Side-chain changes in a minibinder against the toxin RelE1

The site on RelE1, a toxin from Pseudomonadota, posed a problem of mixed chemistry. Tryptophan, tyrosine and aliphatic side chains lay among arginines, a lysine and glutamates, on a surface formed by helices and a short stretch of strand. A binder had to cover the nonpolar groups while leaving the charged ones with either a partner or access to water.

The target sequence, which may be one domain of the protein: MPRLIWSPAALWDVERLYRFLADKNPDAARRAAKSIREGMNILRDQPGAGRPVEDMEPEFREWFITFGDSGYVSLYRFDGETAVVLAVRHQREAGY

The starting design, a minibinder of 73 residues: MIKTKYIIVDIEKDENGEPVANIELTEEGKKLTLKELRLQLFRIPMEADDPKADEGFDSYMEAMERVLKEKAQ

In silico complex, binder last:
């Protein structure tokens, strides 16, 4: 199975997203972090499931994770053996 | 039990059968700054592929917050 690796930057992104919710709604923060983890773990079985990113090399993909009425978008790179998560943002945030 | 260079995690069941996560820092983990510790603690659930990690996720996150609060004091 392909390996899934989290870059330090991507981990900081998820911690930032978690912390943003945790101050106001700890339960929602835990659910959001869990949803991101579960959504990204799908890529261990289906590393090509993300969509190509316009203006990036073919190995870069975006993967959408639904959460409530919105969601998160992850940027990852897949080289045929390893998926490396590079960034995670809320779908309403501007770019990477 | 999950063991990294910095952190040891053990998930047990309490008297009601509910998962309880216990987090200890290794000697190397005790030397981390608060910022570094946040990253290392958050990494564990995000990278876990053990089915039992799903069961203990909420308990782990609660234990993580306690460890971070103690470090910050």
């Amino acid at each position: 199975m392909p390996r899934l690796i989290w870059s330090p930057a991507a981990l900081w992104d998820v911690e930032r997203l978690y912390r943003f919710l945790a101050d106001k709604n700890p339960d929602a923060a835990r659910r959001a972090a869990k949803s991101i983890r579960e959504g990204m773990n799908i890529l261990r079985d289906q590393p090509g499931a993300g969509r190509p990113v316009e203006d990036m090399e073919p190995e870069f993909r975006e993967w959408f994770i639904t959460f409530g009425d919105s969601g998160y978008v992850s940027l990852y790179r897949f080289d045929g053996e390893t998926a490396v998560v590079l960034a995670v943002r809320h779908q309403r945030e501007a770019g990477y | 039990m999950i063991k990294t260079k910095y952190i040891i995690v053990d998930i047990e069941k309490d008297e009601n059968g509910e998962p309880v996560a216990n987090i200890e820092l290794t000697e190397e983990g005790k030397k981390l700054t608060l910022k570094e510790l946040r990253l290392q603690l958050f990494r564990i659930p995000m990278e876990a592929d053990d089915p039992k990690a799903d069961e203990g996720f909420d308990s782990y996150m609660e234990a993580m917050e306690r460890v971070l609060k103690e470090k910050a004091q």

All structures and outcomes here were computed by a structure prediction model, and none was tested experimentally.

In the starting model, the binder's second helix lay across the target's W6, L11, W12 and V14, and its third helix ran past the target's R37, R30 and Y18. Each candidate was made from the best design so far, the incumbent, and was compared with it.

The first candidate, D58E in the binder's third helix, left predicted binding about the same. The aspartate had formed a salt bridge with the target's R30, whereas the longer glutamate only grazed R30 and K34. The binder's E62 came against R30 as its F57 lost contact there. Either the bridge mattered little or the rearrangement made up for it, and the change was not kept.

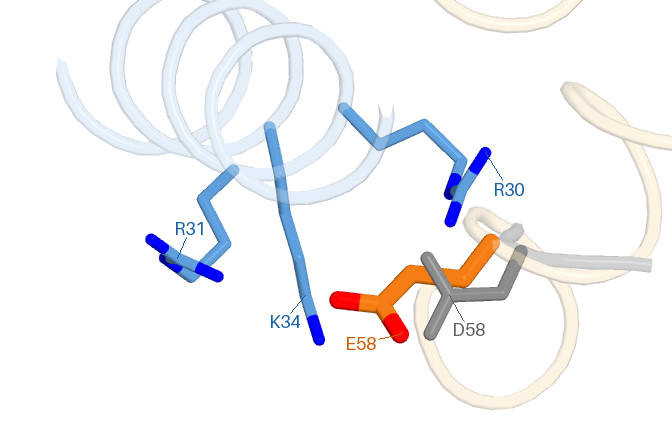
D58E near the target's R30, R31 and K34, with the old side chain in gray, the new one in orange and target residues in blue. The close-ups each come from a single predicted structure, whose polar contacts are dashed; a bond that most other predictions lack is treated as absent in the text.

K35R, in the second helix, gave neither a predicted gain nor a loss. Lysine and arginine both rested against the target's W12. Each has a long aliphatic stem and a positive tip suited to an indole ring, which probably made them interchangeable. The lysine stayed.

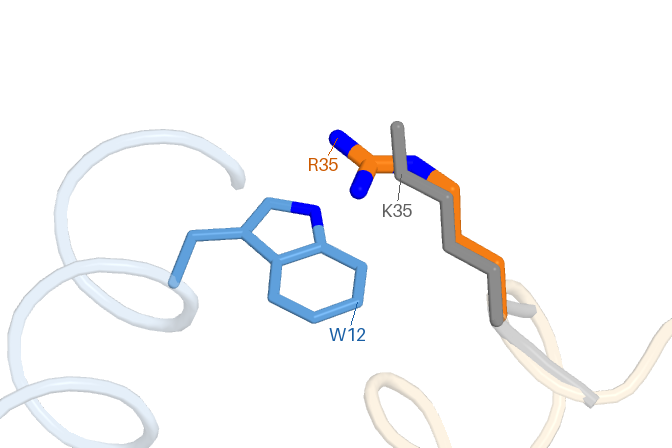
K35R beside the target's W12.

With R43K, further along that helix, the design was about as likely to bind as before, by the model. Both side chains leaned on the target's L11, a contact that presumably used the methylene groups they have in common. The starting design remained the incumbent.

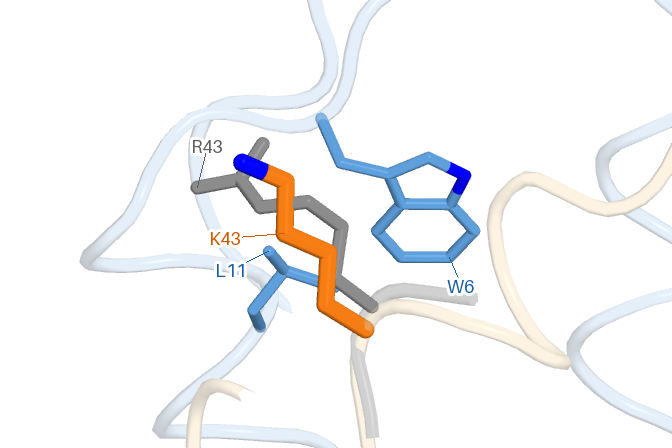
R43K with the target's W6 and L11.

F42N, also in the second helix, was predicted to bind worse. The phenyl ring had covered the target's V14, E15 and Y18, while asparagine offered only a hydrogen bond to E15. The binder's F57 and D58 also lost their contacts with the target's R30. A small polar group seemed a poor exchange for a broad nonpolar face, and the change was dropped.

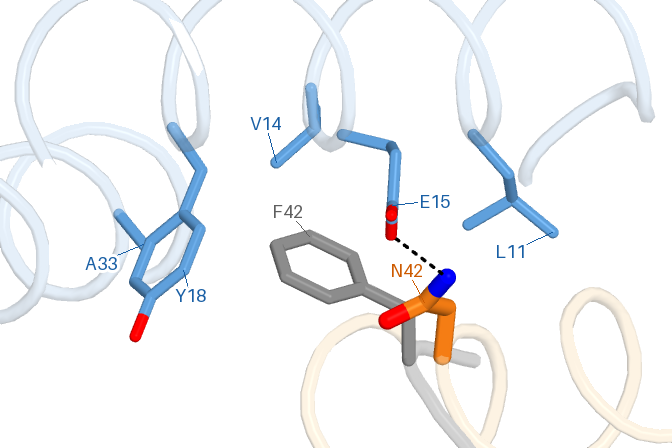
F42N among the target's L11, V14, E15, Y18 and A33.

M64L, in the third helix, made no appreciable difference to the prediction. Methionine had only brushed the target's Y18, and leucine made no lasting contact with the target. The salt bridge from the binder's D58 to the target's R30 disappeared without evident cost, another sign that it was dispensable. Methionine was retained.

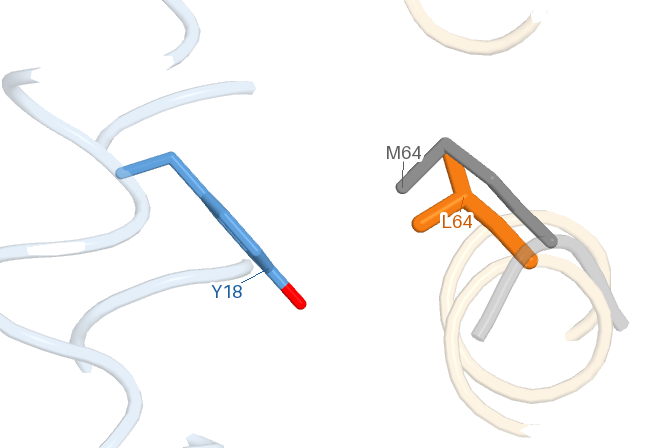
M64L near the target's Y18.

Pairing P45D in the second helix with D58H in the third produced a large predicted loss. Where proline had scarcely reached the target's R37, aspartate formed a salt bridge, and histidine lay against the target's R30 in place of the earlier bridge. The binder's M46 shifted from the target's I36 to A33. These contacts did not explain so large a loss, and neither change was tested alone. The pair was set aside, having shown that a new salt bridge did not guarantee a better prediction.

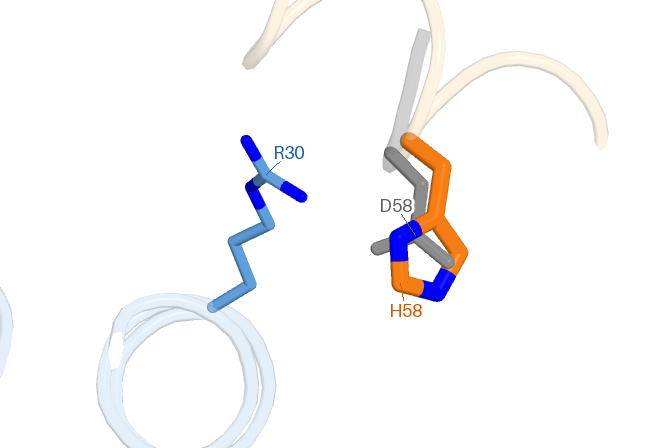
D58H beside the target's R30.

F42E made the design far less likely to bind, by the model. The binder could no longer be placed on the target with confidence, so there were no new contacts to read. The ring that had covered the target's V14, E15 and Y18 was gone, and a carboxylate there would plausibly be costly to bury and repelled by E15. Together with F42N, this suggested that the position needed nonpolar bulk, and phenylalanine stayed.

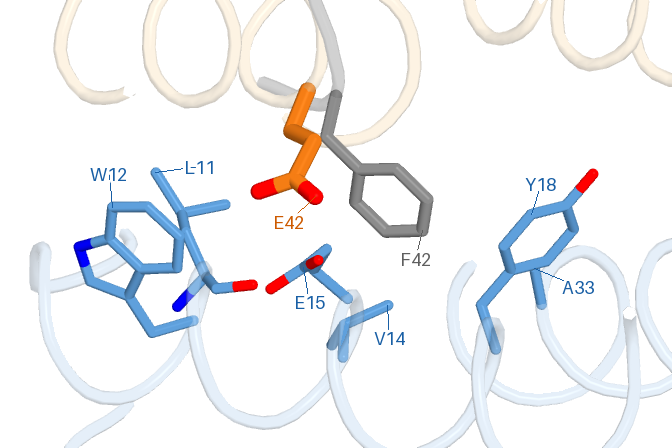
F42E with nearby target residues, including V14, E15 and Y18.

E62K, a charge reversal in the third helix, brought a predicted gain. Glutamate had made only glancing contact with the target's R30, while lysine settled against it, bringing like charges close together. Simple electrostatics would have favored the glutamate. Contact along the lysine's stem may have outweighed the repulsion, but the contacts did not establish a cause. This candidate became the incumbent, and K62 was carried forward.

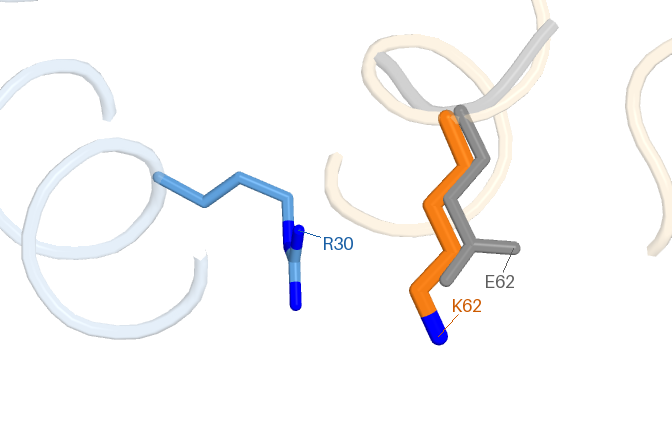
E62K next to the target's R30.

On that background, E65Q in the third helix was predicted to bind worse. Glutamate had lain against the target's Y18, hydrogen bonded to it and formed a salt bridge with the target's R19. Glutamine kept only a faint touch on Y18, and the binder's M64 lost the contact it made with that ring in the incumbent. Since the two side chains are nearly the same size, the charged carboxylate was probably what counted. The change was not kept.

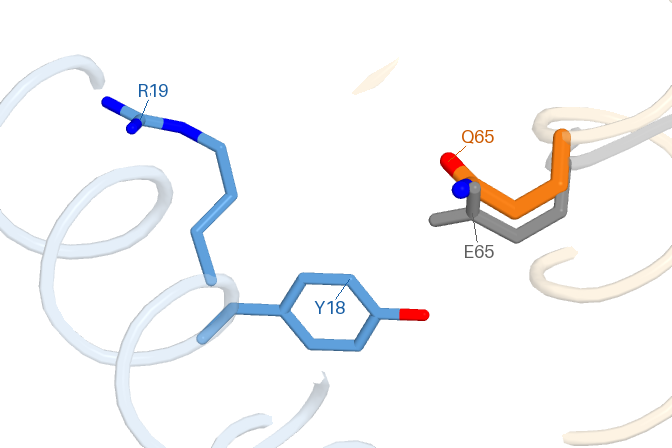
E65Q with the target's Y18 and R19.

A large predicted loss followed from E65W at the same position. Tryptophan still met the target's Y18, but the hydrogen bond and the bridge to R19 were gone. The binder's M64 again left Y18, although its L39 gained contact with the target's P8. Aromatic surface apparently could not stand in for the polar interactions, so the incumbent kept its glutamate.

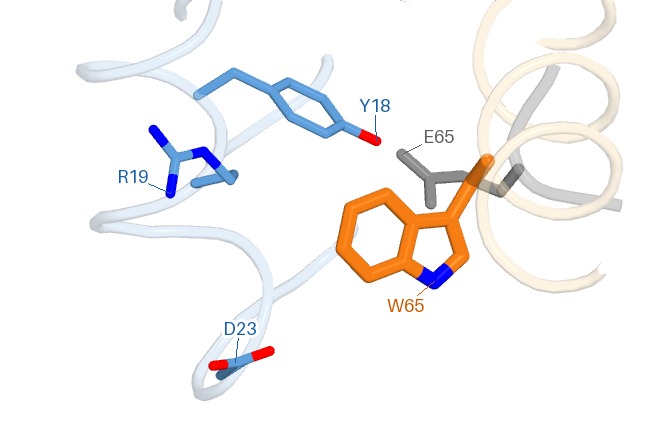
E65W near the target's Y18, R19 and D23.

E24T, in the binder's third strand, left the prediction essentially unchanged. Neither glutamate nor threonine had any persistent contact with the target, consistent with a position away from the interface. The incumbent stood.

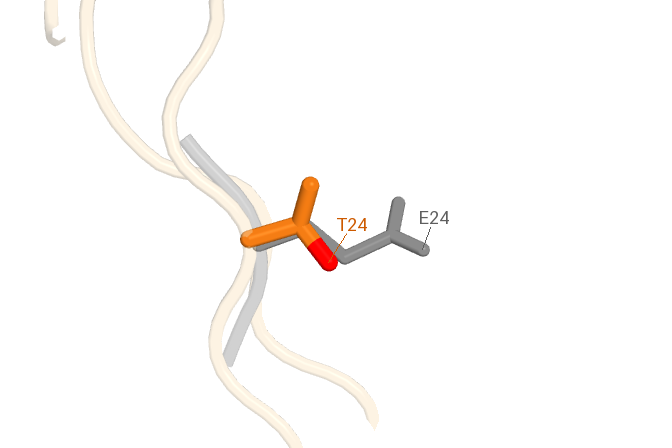
E24T, with no target residue close enough to be drawn.

With A53L in the third helix, the design was predicted to bind far better. Alanine had hardly reached the target's R37, whereas leucine lay against it. The second helix also engaged more fully: the binder's R38 met the target's W12, L39 met the target's P8, and R43 hydrogen bonded to the backbone of the target's W6. An arginine offers considerable nonpolar surface along its stem, and covering it may have helped seat the whole binder. L53 joined K62 in the new incumbent.

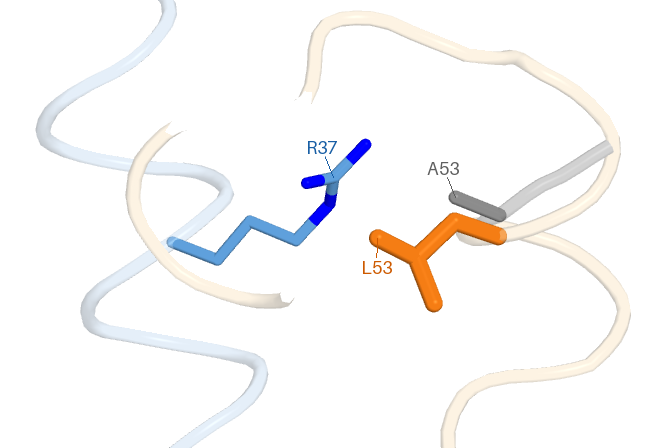
A53L beside the target's R37.

The candidate carrying L39F and R43V, both in the second helix, was less likely to bind, by the model. Phenylalanine touched the target's P8, L11 and W12, just as leucine had. Valine kept contact with L11, but its side chain could not supply the arginine's hydrogen bond to the target's W6 backbone. The binder's E47 also lost its bond to that backbone, and L53 came away from the target's R37, while M46 gained the target's I36. Weaker attachment along the strand was a plausible cause, though the two changes could not be separated. Neither was kept.

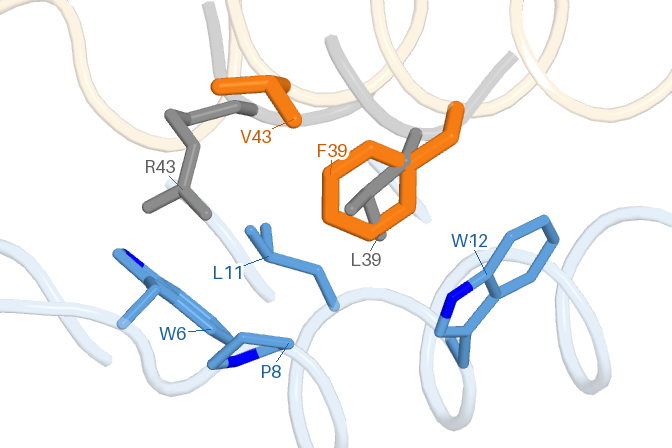
L39F and R43V with the target's W6, P8, L11 and W12.

E47R, at the end of the second helix, gave a large predicted loss. Glutamate had rested on the target's W6 and hydrogen bonded to its backbone. Arginine did neither, keeping only the main-chain hydrogen bond to the target's R44. The binder's L39, R43 and L53 also lost their respective contacts with the target's P8, W6 and R37. A carboxylate can accept a hydrogen bond from a backbone amide and a guanidinium cannot, so the change probably removed an anchor on which other contacts relied. E47 stayed.

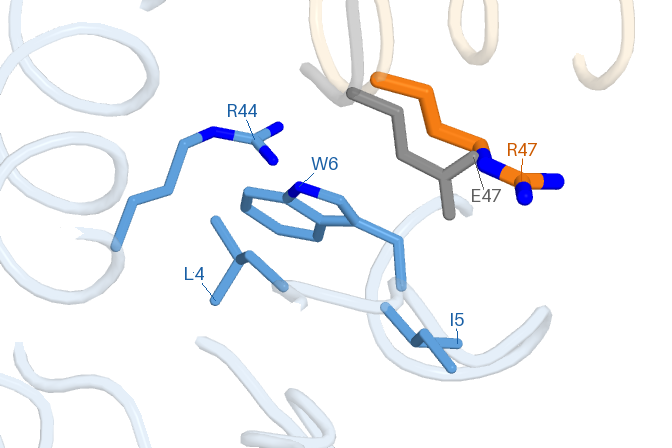
E47R near the target's L4, I5, W6 and R44.

K35R, tried again with L53 and K62 in place, was predicted to bind about as well as the incumbent. Either side chain lay on the target's W12, as before. The intervening changes seemed to have created no preference here, and lysine was again retained.

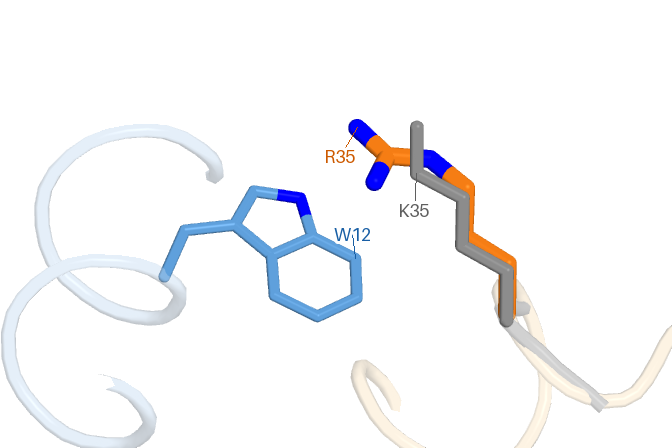
K35R and the target's W12.

Together, P45A in the second helix and F57V in the third yielded a predicted gain. Alanine preserved the main-chain hydrogen bond that proline made to the target's R37 in the incumbent. Phenylalanine had spanned the target's A33, K34 and R37, while valine touched only K34. Meanwhile the binder's M46 reached the target's A33 and I36, and M61 also reached A33, although L39 left the target's P8. Removing the bulky ring may have let the methionines settle closer, but replacing proline could also have relaxed the helix, so neither change could be credited alone. Both passed into the incumbent.

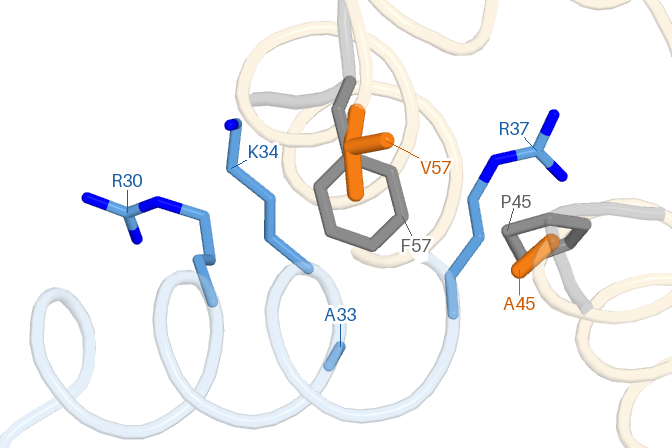
F57V and P45A with the target's R30, A33, K34 and R37.

A48Y, in the loop between those helices, was combined with K62W, and the candidate was predicted to bind far worse. In the incumbent, A48 had hydrogen bonded through its main chain to the target's R37, and K62 had lain against the target's R30. The model found no reliable placement for the variant. Either large ring might have crowded the interface, but there were no contacts with which to check this, and both changes were dropped.

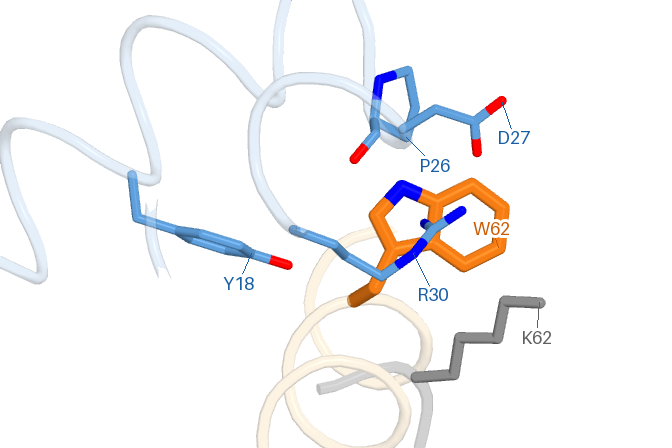
K62W, with the variant laid onto the earlier design's pose, near the target's Y18, P26, D27 and R30.

The best design overall carried P45A, A53L, F57V and E62K. It was predicted to bind far better than the starting design, and its interface was modelled with confidence.

Its sequence: MIKTKYIIVDIEKDENGEPVANIELTEEGKKLTLKELRLQLFRIAMEADDPKLDEGVDSYMKAMERVLKEKAQ

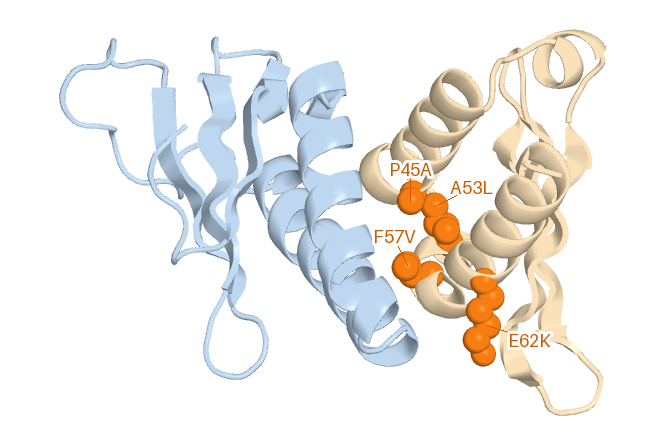
The whole final complex, with the target in pale blue, the binder in pale orange and the side chains that differ from the start as orange spheres.

On the binder's second helix, the predictions favored a nonpolar ring at position 42 over the target's V14, E15 and Y18, and a glutamate at 47 to bond with the target's W6 backbone. Between them, the binder's M46 reached broadly into the nonpolar surface, though it was never varied. Leucine at 39 with arginine at 43 was preferred to phenylalanine with valine. Lysine and arginine served equally at 35, and also at 43 in the starting design.

On the third helix, the predictions favored leucine at 53 against the target's R37, lysine over glutamate at 62 beside the target's R30, and a carboxylate at 65 for the target's Y18 and R19. Valine at 57 was favored in combination with alanine at 45. The changes to avoid, by the model, were asparagine or glutamate at 42, a positive charge at 47 and loss of the acid at 65, along with the pairs P45D with D58H and A48Y with K62W. Charge matching alone was an unreliable guide to the target's arginines: R19 appeared to want an acidic partner, while predicted gains near R30 and R37 came with closer side-chain packing.